# Editing a nanobody against a Polaribacter protein

The target is a T9SS type A sorting domain-containing protein from Polaribacter.

Target sequence: MSTYTNVYADNKNNQIVISKNNDVEINNIALFNILGKKVILWNIKEQKSDYQLDIYKQLPTGVYIVKVNTDKGNINKKVLIE

Starting nanobody, numbered sequentially along the chain: QVQLVESGGGLVQAGGSLRLSCAVSGRLDETYAVGWFRQAPGKEREFVATIHWGRDYTLYADSVKGRFTISRDTAKNMVFLQMNSLKIEDTALYYCAVRNLGYPYRPDYPGGYIYWGQGTQVTVSS

Modelled complex:
Amino acid sequence: MSTYTNVYADNKNNQIVISKNNDVEINNIALFNILGKKVILWNIKEQKSDYQLDIYKQLPTGVYIVKVNTDKGNINKKVLIE
Amino acid sequence: QVQLVESGGGLVQAGGSLRLSCAVSGRLDETYAVGWFRQAPGKEREFVATIHWGRDYTLYADSVKGRFTISRDTAKNMVFLQMNSLKIEDTALYYCAVRNLGYPYRPDYPGGYIYWGQGTQVTVSS
Repeated sequence: MSTYTNVYADNKNNQIVISKNNDVEINNIALFNILGKKVILWNIKEQKSDYQLDIYKQLPTGVYIVKVNTDKGNINKKVLIE
Repeated sequence: QVQLVESGGGLVQAGGSLRLSCAVSGRLDETYAVGWFRQAPGKEREFVATIHWGRDYTLYADSVKGRFTISRDTAKNMVFLQMNSLKIEDTALYYCAVRNLGYPYRPDYPGGYIYWGQGTQVTVSS
């Protein structure tokens, strides 16, 4: 995948973790269920190399899609939320 | 627009208990968390505790763990802080505040909180 963005679920801390290099700017991140419904939206005000995004809803265990909206296009990553 | 009104402060002897309330006007949903902060004269505002509106998640400052309990009643649109085993150093003006969880700030950072109450004074005497 892209060398400038890494995305995974940290189920121990109930977070989505994103790491990126300086060449990519993130506008927002959204979490979708497998039916394509947006269940969480995070808005980014400051550019950082790392984000720890709280999963602030009680979500069923399952596969979700993290959509990272960037200045270079969208990145979609499958994650398992437990 | 959300408004917050704290109550329940007062004078209490060391070792005693108080329960603070934060009445929230306006509608909160799962995107919000409520926090308690305190400020003693001449000191910076200090994080006390926070609770997510939509899930069973709380976080406490080390200085109050085991003594203070944050809770919420979503039907009444209220947040509470039960303060037990009070110490003289707990004397402060206590504020409740709201942050939007869709903006990833640390829960103990006051600058991430968008609505604040006017505070309720807690004074602990020996």

Every structure and outcome here is computed, and none has been tested in the laboratory.

## R55->Y

The binder's R55, in CDR2, hydrogen-bonds to the target's I55 backbone and lies against its Y56 and K57. Can tyrosine do that job?

The edit is predicted to weaken binding, so the starting design remains the parent sequence. No reliable pose emerges; perhaps the rigid ring cannot follow arginine's flexible path in these surroundings.

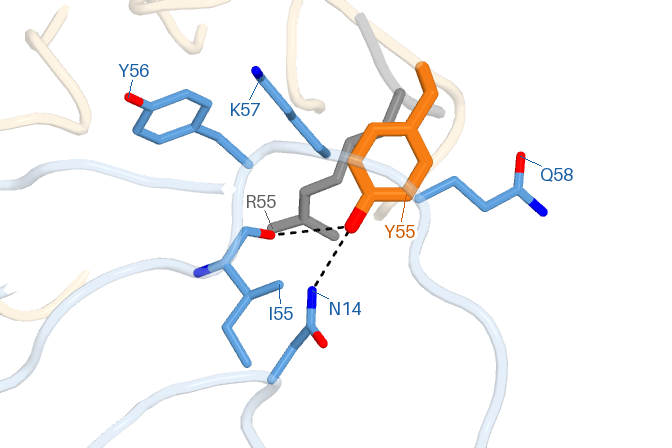
R55->Y near target I55, Y56 and K57, with the old side chain gray, the new one orange and target residues blue. Dashes in these pictures mark polar contacts in a single prediction; the text counts only contacts that most of the models share.

## T31->F/G102->L

In CDR1, T31 touches the target's Y56, while CDR3's G102 makes a backbone-to-backbone hydrogen bond with the target's N43. What happens when both become large and hydrophobic?

This candidate ranks lower, with its placement uncertain. Crowding is plausible, but either edit could be responsible.

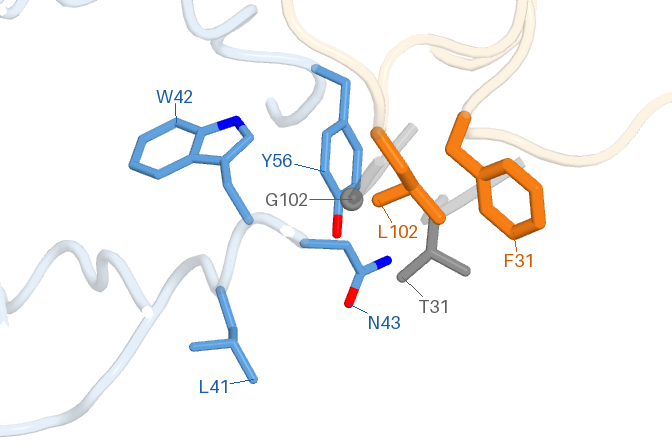
T31->F/G102->L with target W42, N43 and Y56.

## R55->L/Y105->W

R55 bonds to the target's I55 backbone, and CDR3's Y105 only grazes the target's K45. Do leucine and tryptophan offer more?

The ranking is essentially unchanged, and neither edit is kept. L55 loses the hydrogen bond but lies along target Y56, K57 and Q58; W105 meets target E46, and P104 reaches target Y51. Added packing may offset the lost bond.

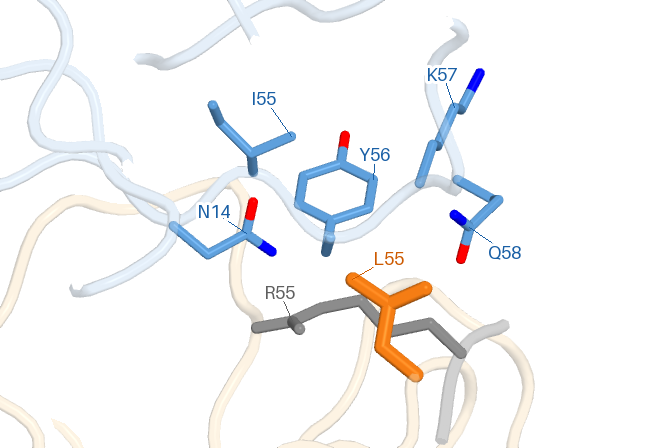
R55->L beside target I55, Y56, K57 and Q58.

## P104->I

P104, in CDR3, rests on the target's hydrophobic I44 and L53. Will isoleucine serve there too?

Predicted binding weakens, and the complex has no dependable arrangement. Hydrophobicity alone seems insufficient: proline also restrains the backbone, which may hold the loop in shape.

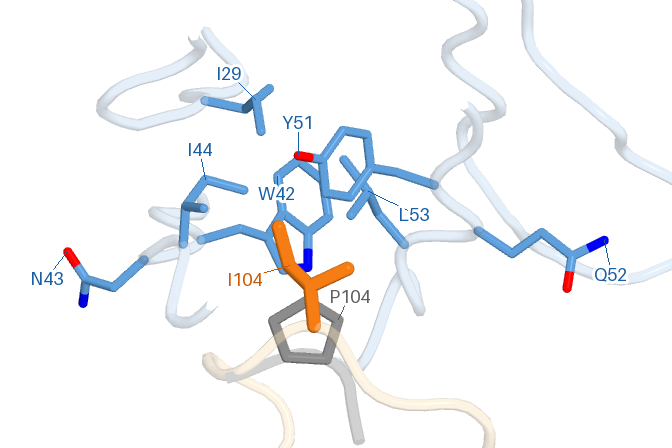
P104->I among target W42, I44 and L53.

## E30->N/G54->K/Y103->H/P104->L

The binder's E30 forms a salt bridge with target K57, and its G54 skims target Y56. Y103 leans on target N43 and K45, and P104 on I44 and L53. How does replacing them together fare?

The candidate ranks lower and lacks a trustworthy pose. Losing proline is a suspect, given the previous result, but the edits cannot be separated.

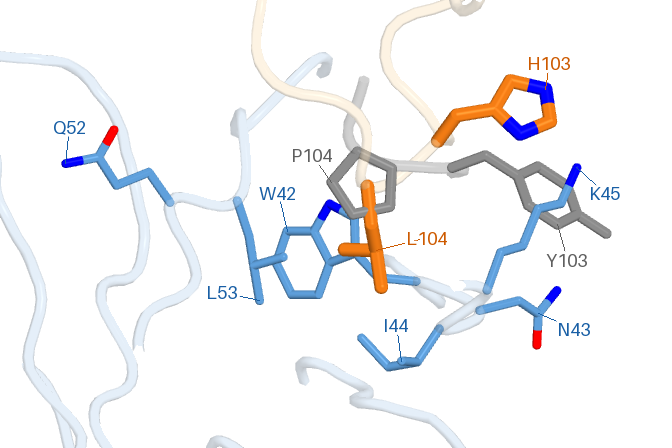
Y103->H and P104->L near target N43, I44, K45 and L53.

## R99->P/Y103->L/P104->E/Y105->F

Within CDR3, R99 and Y105 lightly brush the target's D54 and K45, respectively, while Y103 and P104 cover its N43, K45, I44 and L53. What does rewriting this loop do?

It is predicted to weaken binding, and the docking is unresolved. A charge facing hydrophobic residues could be costly, as could a relocated proline.

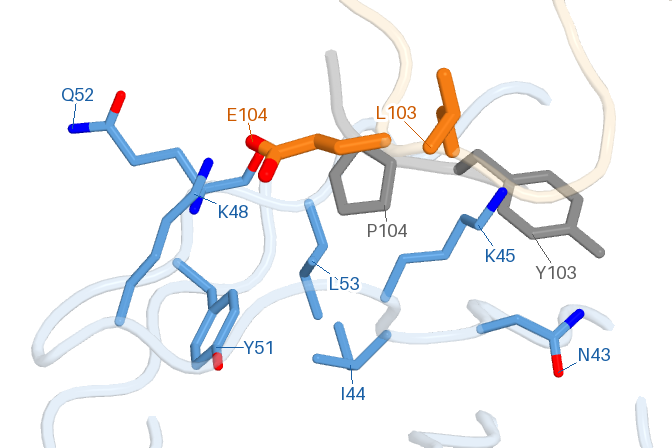
Y103->L and P104->E, laid onto the parent sequence's pose, near target N43, I44, K45 and L53.

## L101->V/Y105->Q

CDR3's L101 contacts the target's Y56, and Y105 just reaches its K45. Are smaller side chains enough?

This pair ranks lower, without a convincing pose. Valine may fall short of the tyrosine ring, though glutamine could share the blame.

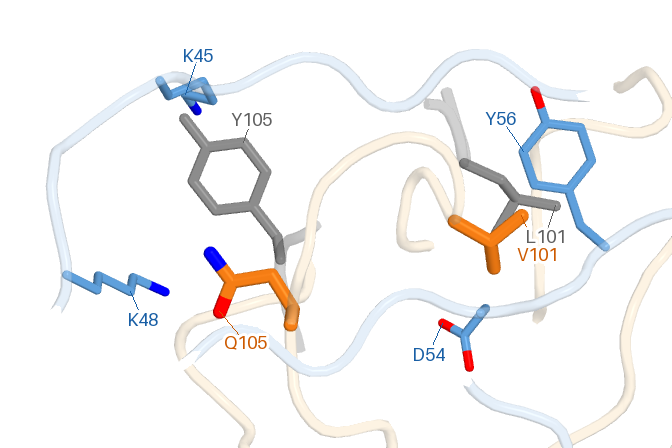
L101->V/Y105->Q with target K45, D54 and Y56.

## E30->D/Y105->H

E30 pairs its charge with the target's K57, and Y105 makes glancing contact with its K45. What comes of a shorter acid and a smaller ring?

Together they are predicted to strengthen binding, and this becomes the parent sequence. D30 still touches K57 but loses the salt bridge, H105 has no lasting target partner, and P104 gains target W42. CDR3 may sit better, though the contacts do not show which edit helps.

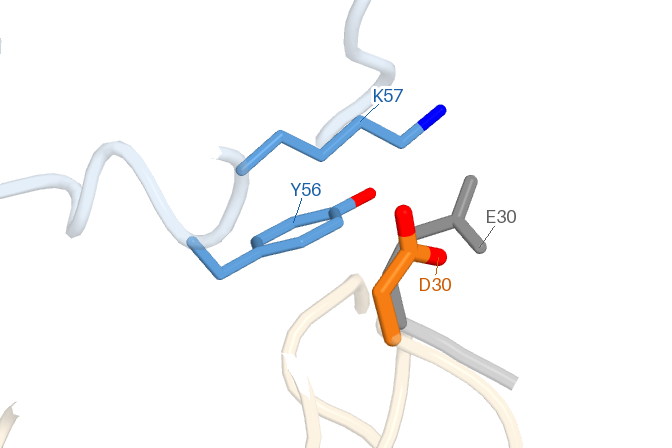
E30->D beside target Y56 and K57.

## D30->E/G102->A

D30 touches the target's K57, and G102 bonds to its N43 backbone. Does restoring glutamate while adding a methyl group matter?

The candidate ranks about level, so the parent sequence stays. The salt bridge returns, and A102 keeps the backbone bond. That suggests the bridge is worth little and position 102 does not require glycine.

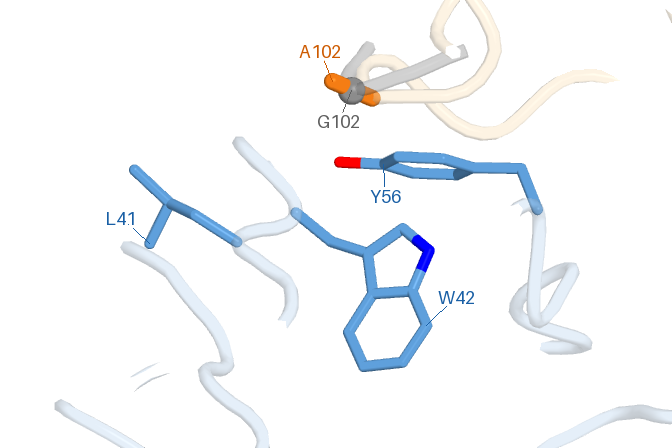
G102->A near target L41, W42 and Y56.

## Y57->N

The binder's Y57, in CDR2, has no consistent contact with the target. Can editing it make a difference?

Asparagine ranks higher and joins the parent sequence. N57 makes no regular contact either, so the interface offers no explanation; an indirect effect on the loop is possible.

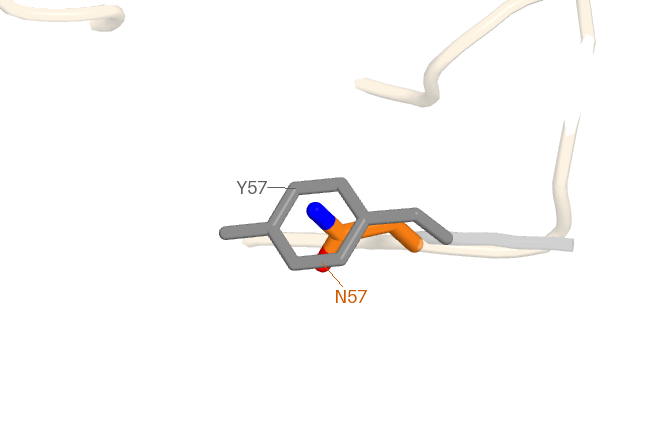
Y57->N, with no target residue close enough to be drawn.

## L101->K/G102->P

L101 lies against the target's Y56, next to the backbone bond between G102 and target N43. How do lysine and proline suit this stretch?

Predicted binding is far weaker, and no clear pose forms. Proline has no backbone NH to donate and lysine adds charge to a packing site, so either could disrupt it.

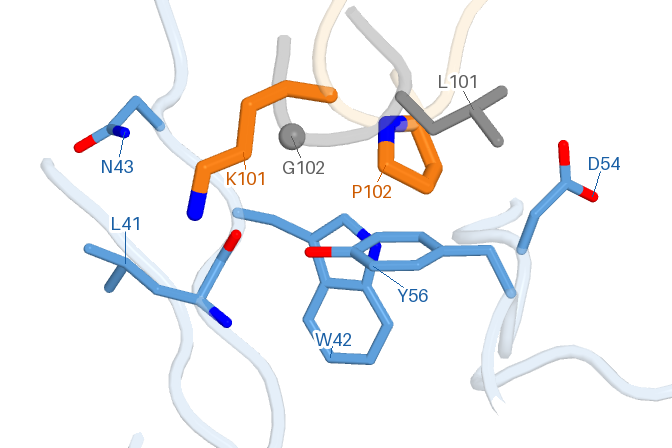
L101->K/G102->P, laid onto the parent sequence's pose, near target N43, D54 and Y56.

## R55->Y

In the current parent sequence, R55 touches target N14 and Y56 and still bonds to the I55 backbone. How does tyrosine fare in this setting?

It ranks far lower, again with an uncertain placement. With these neighbours, the ring apparently cannot replace arginine's contacts.

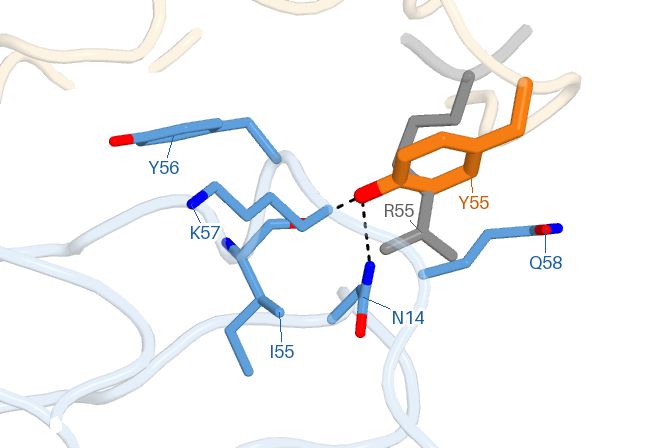
R55->Y near target N14, I55, Y56 and K57.

## Y103->P

The binder's Y103 lies across the target's N43 and K45. Could proline take its place?

The edit is predicted to weaken binding greatly, leaving no credible pose. It removes the aromatic surface and constrains the backbone beside the bond to N43, and both may matter.

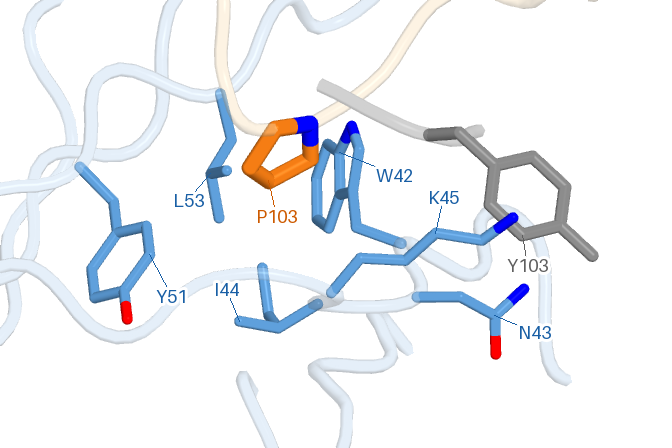
Y103->P, laid onto the parent sequence's pose, near target N43, I44 and K45.

## D30->S/Y103->N

D30 contacts the target's K57, and Y103 its N43 and K45. What about small polar residues at both sites?

The candidate falls far down the ranking, and its pose is unsettled. Asparagine probably covers lysine's hydrocarbon stem less well than a large ring, although serine's effect is not isolated.

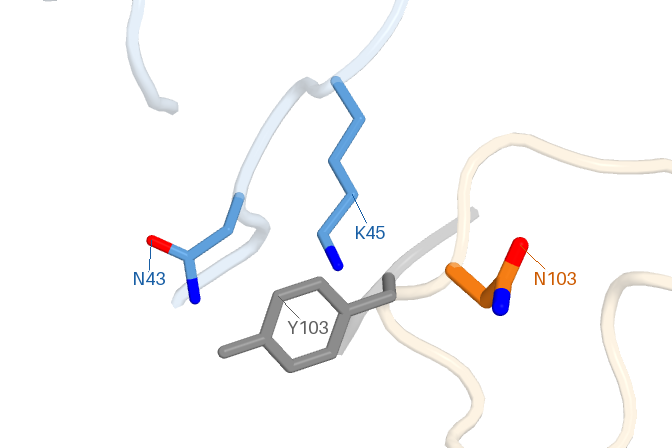
Y103->N, laid onto the parent sequence's pose, beside target N43 and K45.

## T31->N/P104->V

T31 touches the target's Y56, and P104 now nestles among its W42, I44 and L53. Can similarly sized residues stand in?

The prediction is much weaker binding, with no reliable docking. This fits a need for proline at 104, but T31->N may contribute.

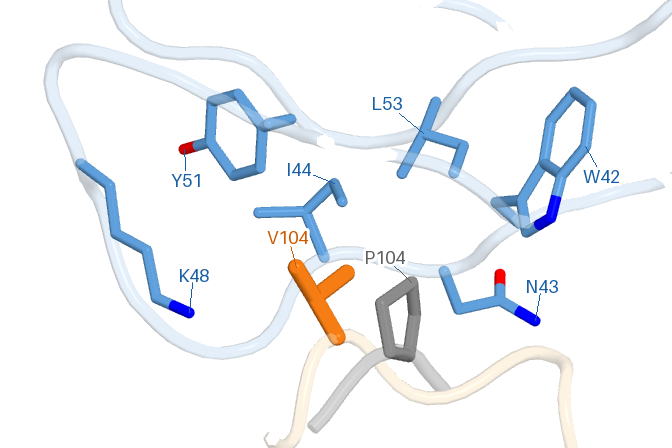
P104->V among target W42, I44 and L53.

## H52->F

CDR2's H52, which began against the target's Y56, now rests on its D54. What does a larger, nonpolar ring do?

It is predicted to strengthen binding and enters the parent sequence. F52 spans both D54 and Y56, while P104 loses touch with target I44. The added aromatic contact probably accounts for the gain.

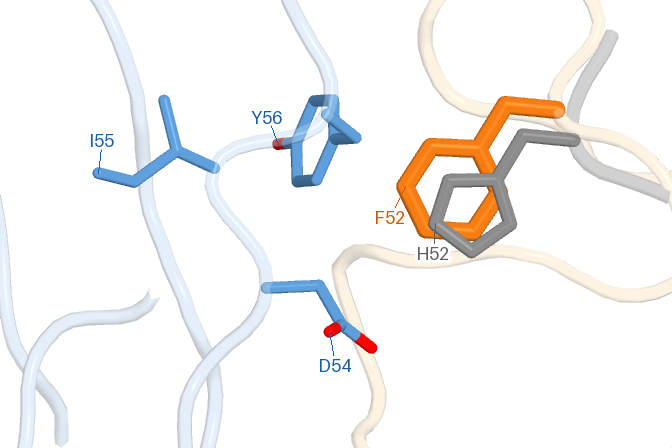
F52 replacing H52 beside target D54, I55 and Y56.

## F52->Y/R55->Y/G102->V/Y103->F

F52 lies on target D54 and Y56, while R55 touches N14 and Y56 and bonds to the backbones of I55 and K57. G102 holds the target's N43 backbone, and Y103 covers N43 and K45. What happens when all four change?

The candidate ranks higher, and all its edits are kept. Y52 hydrogen-bonds to target N14 and D54 and lies against D54, I55 and Y56. Y55 bonds to N14 and the I55 backbone while lining Y56, K57 and Q58. V102 retains the backbone bond and adds packing with target W42, N43 and Y56; F103 preserves its predecessor's contacts.

Elsewhere, N57 reaches target N14, R99 forms a salt bridge with target D54, and L101 also touches D54. D30 lets go of target K57, and P104 of W42.

No single edit can take the credit. Since R55->Y ranks lower twice on its own, its fit here probably depends on its new surroundings, perhaps the aromatic residue at 52.

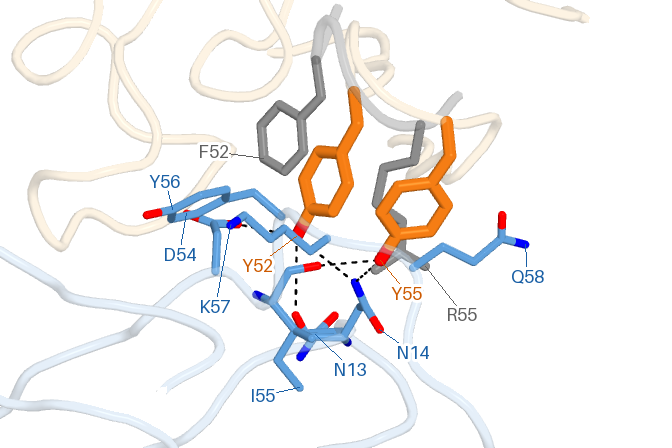
F52->Y and R55->Y with target N14, D54, I55, Y56, K57 and Q58.

## What the target asks of a binder

That candidate is the best overall, ranking far above the start with a confidently predicted interface.

Final sequence: QVQLVESGGGLVQAGGSLRLSCAVSGRLDDTYAVGWFRQAPGKEREFVATIYWGYDNTLYADSVKGRFTISRDTAKNMVFLQMNSLKIEDTALYYCAVRNLVFPHRPDYPGGYIYWGQGTQVTVSS

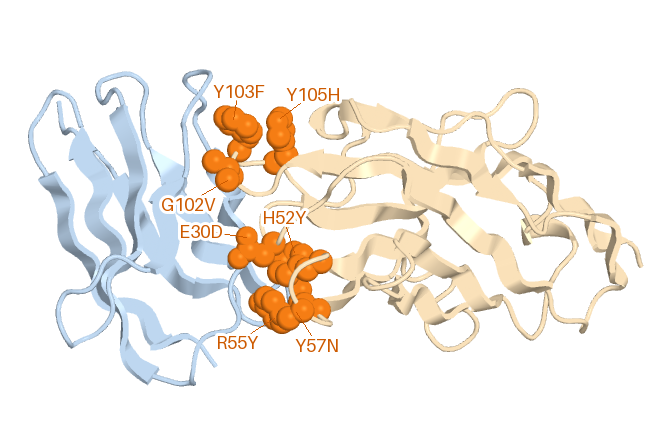
The final complex, with the target pale blue, the binder pale orange and side chains that differ from the start as orange spheres.

The predictions favor surrounding the target's Y56 with binder T31, Y52, Y55, L101 and V102. In CDR2, they favor an aromatic residue at 52 and, in the final combination, tyrosines at 52 and 55 that both pack and hydrogen-bond around target N14. The smaller N57 is preferred to tyrosine.

In CDR3, they favor a residue at 102 that preserves the backbone bond to target N43, tyrosine or phenylalanine at 103 over N43 and K45, and proline at 104 against I44, Y51 and L53. In the final model, R99 pairs with target D54, P104's backbone bonds to target K48, H105 makes backbone-mediated bonds with target Q15 and Q52, and R106 rests on Q52. The salt bridge from position 30 appears dispensable.

The predictions argue against replacing P104, removing the large ring at 103 or introducing Y55 alone. Candidates that change L101 or T31, or put proline at 102, also rank lower, though always alongside other edits.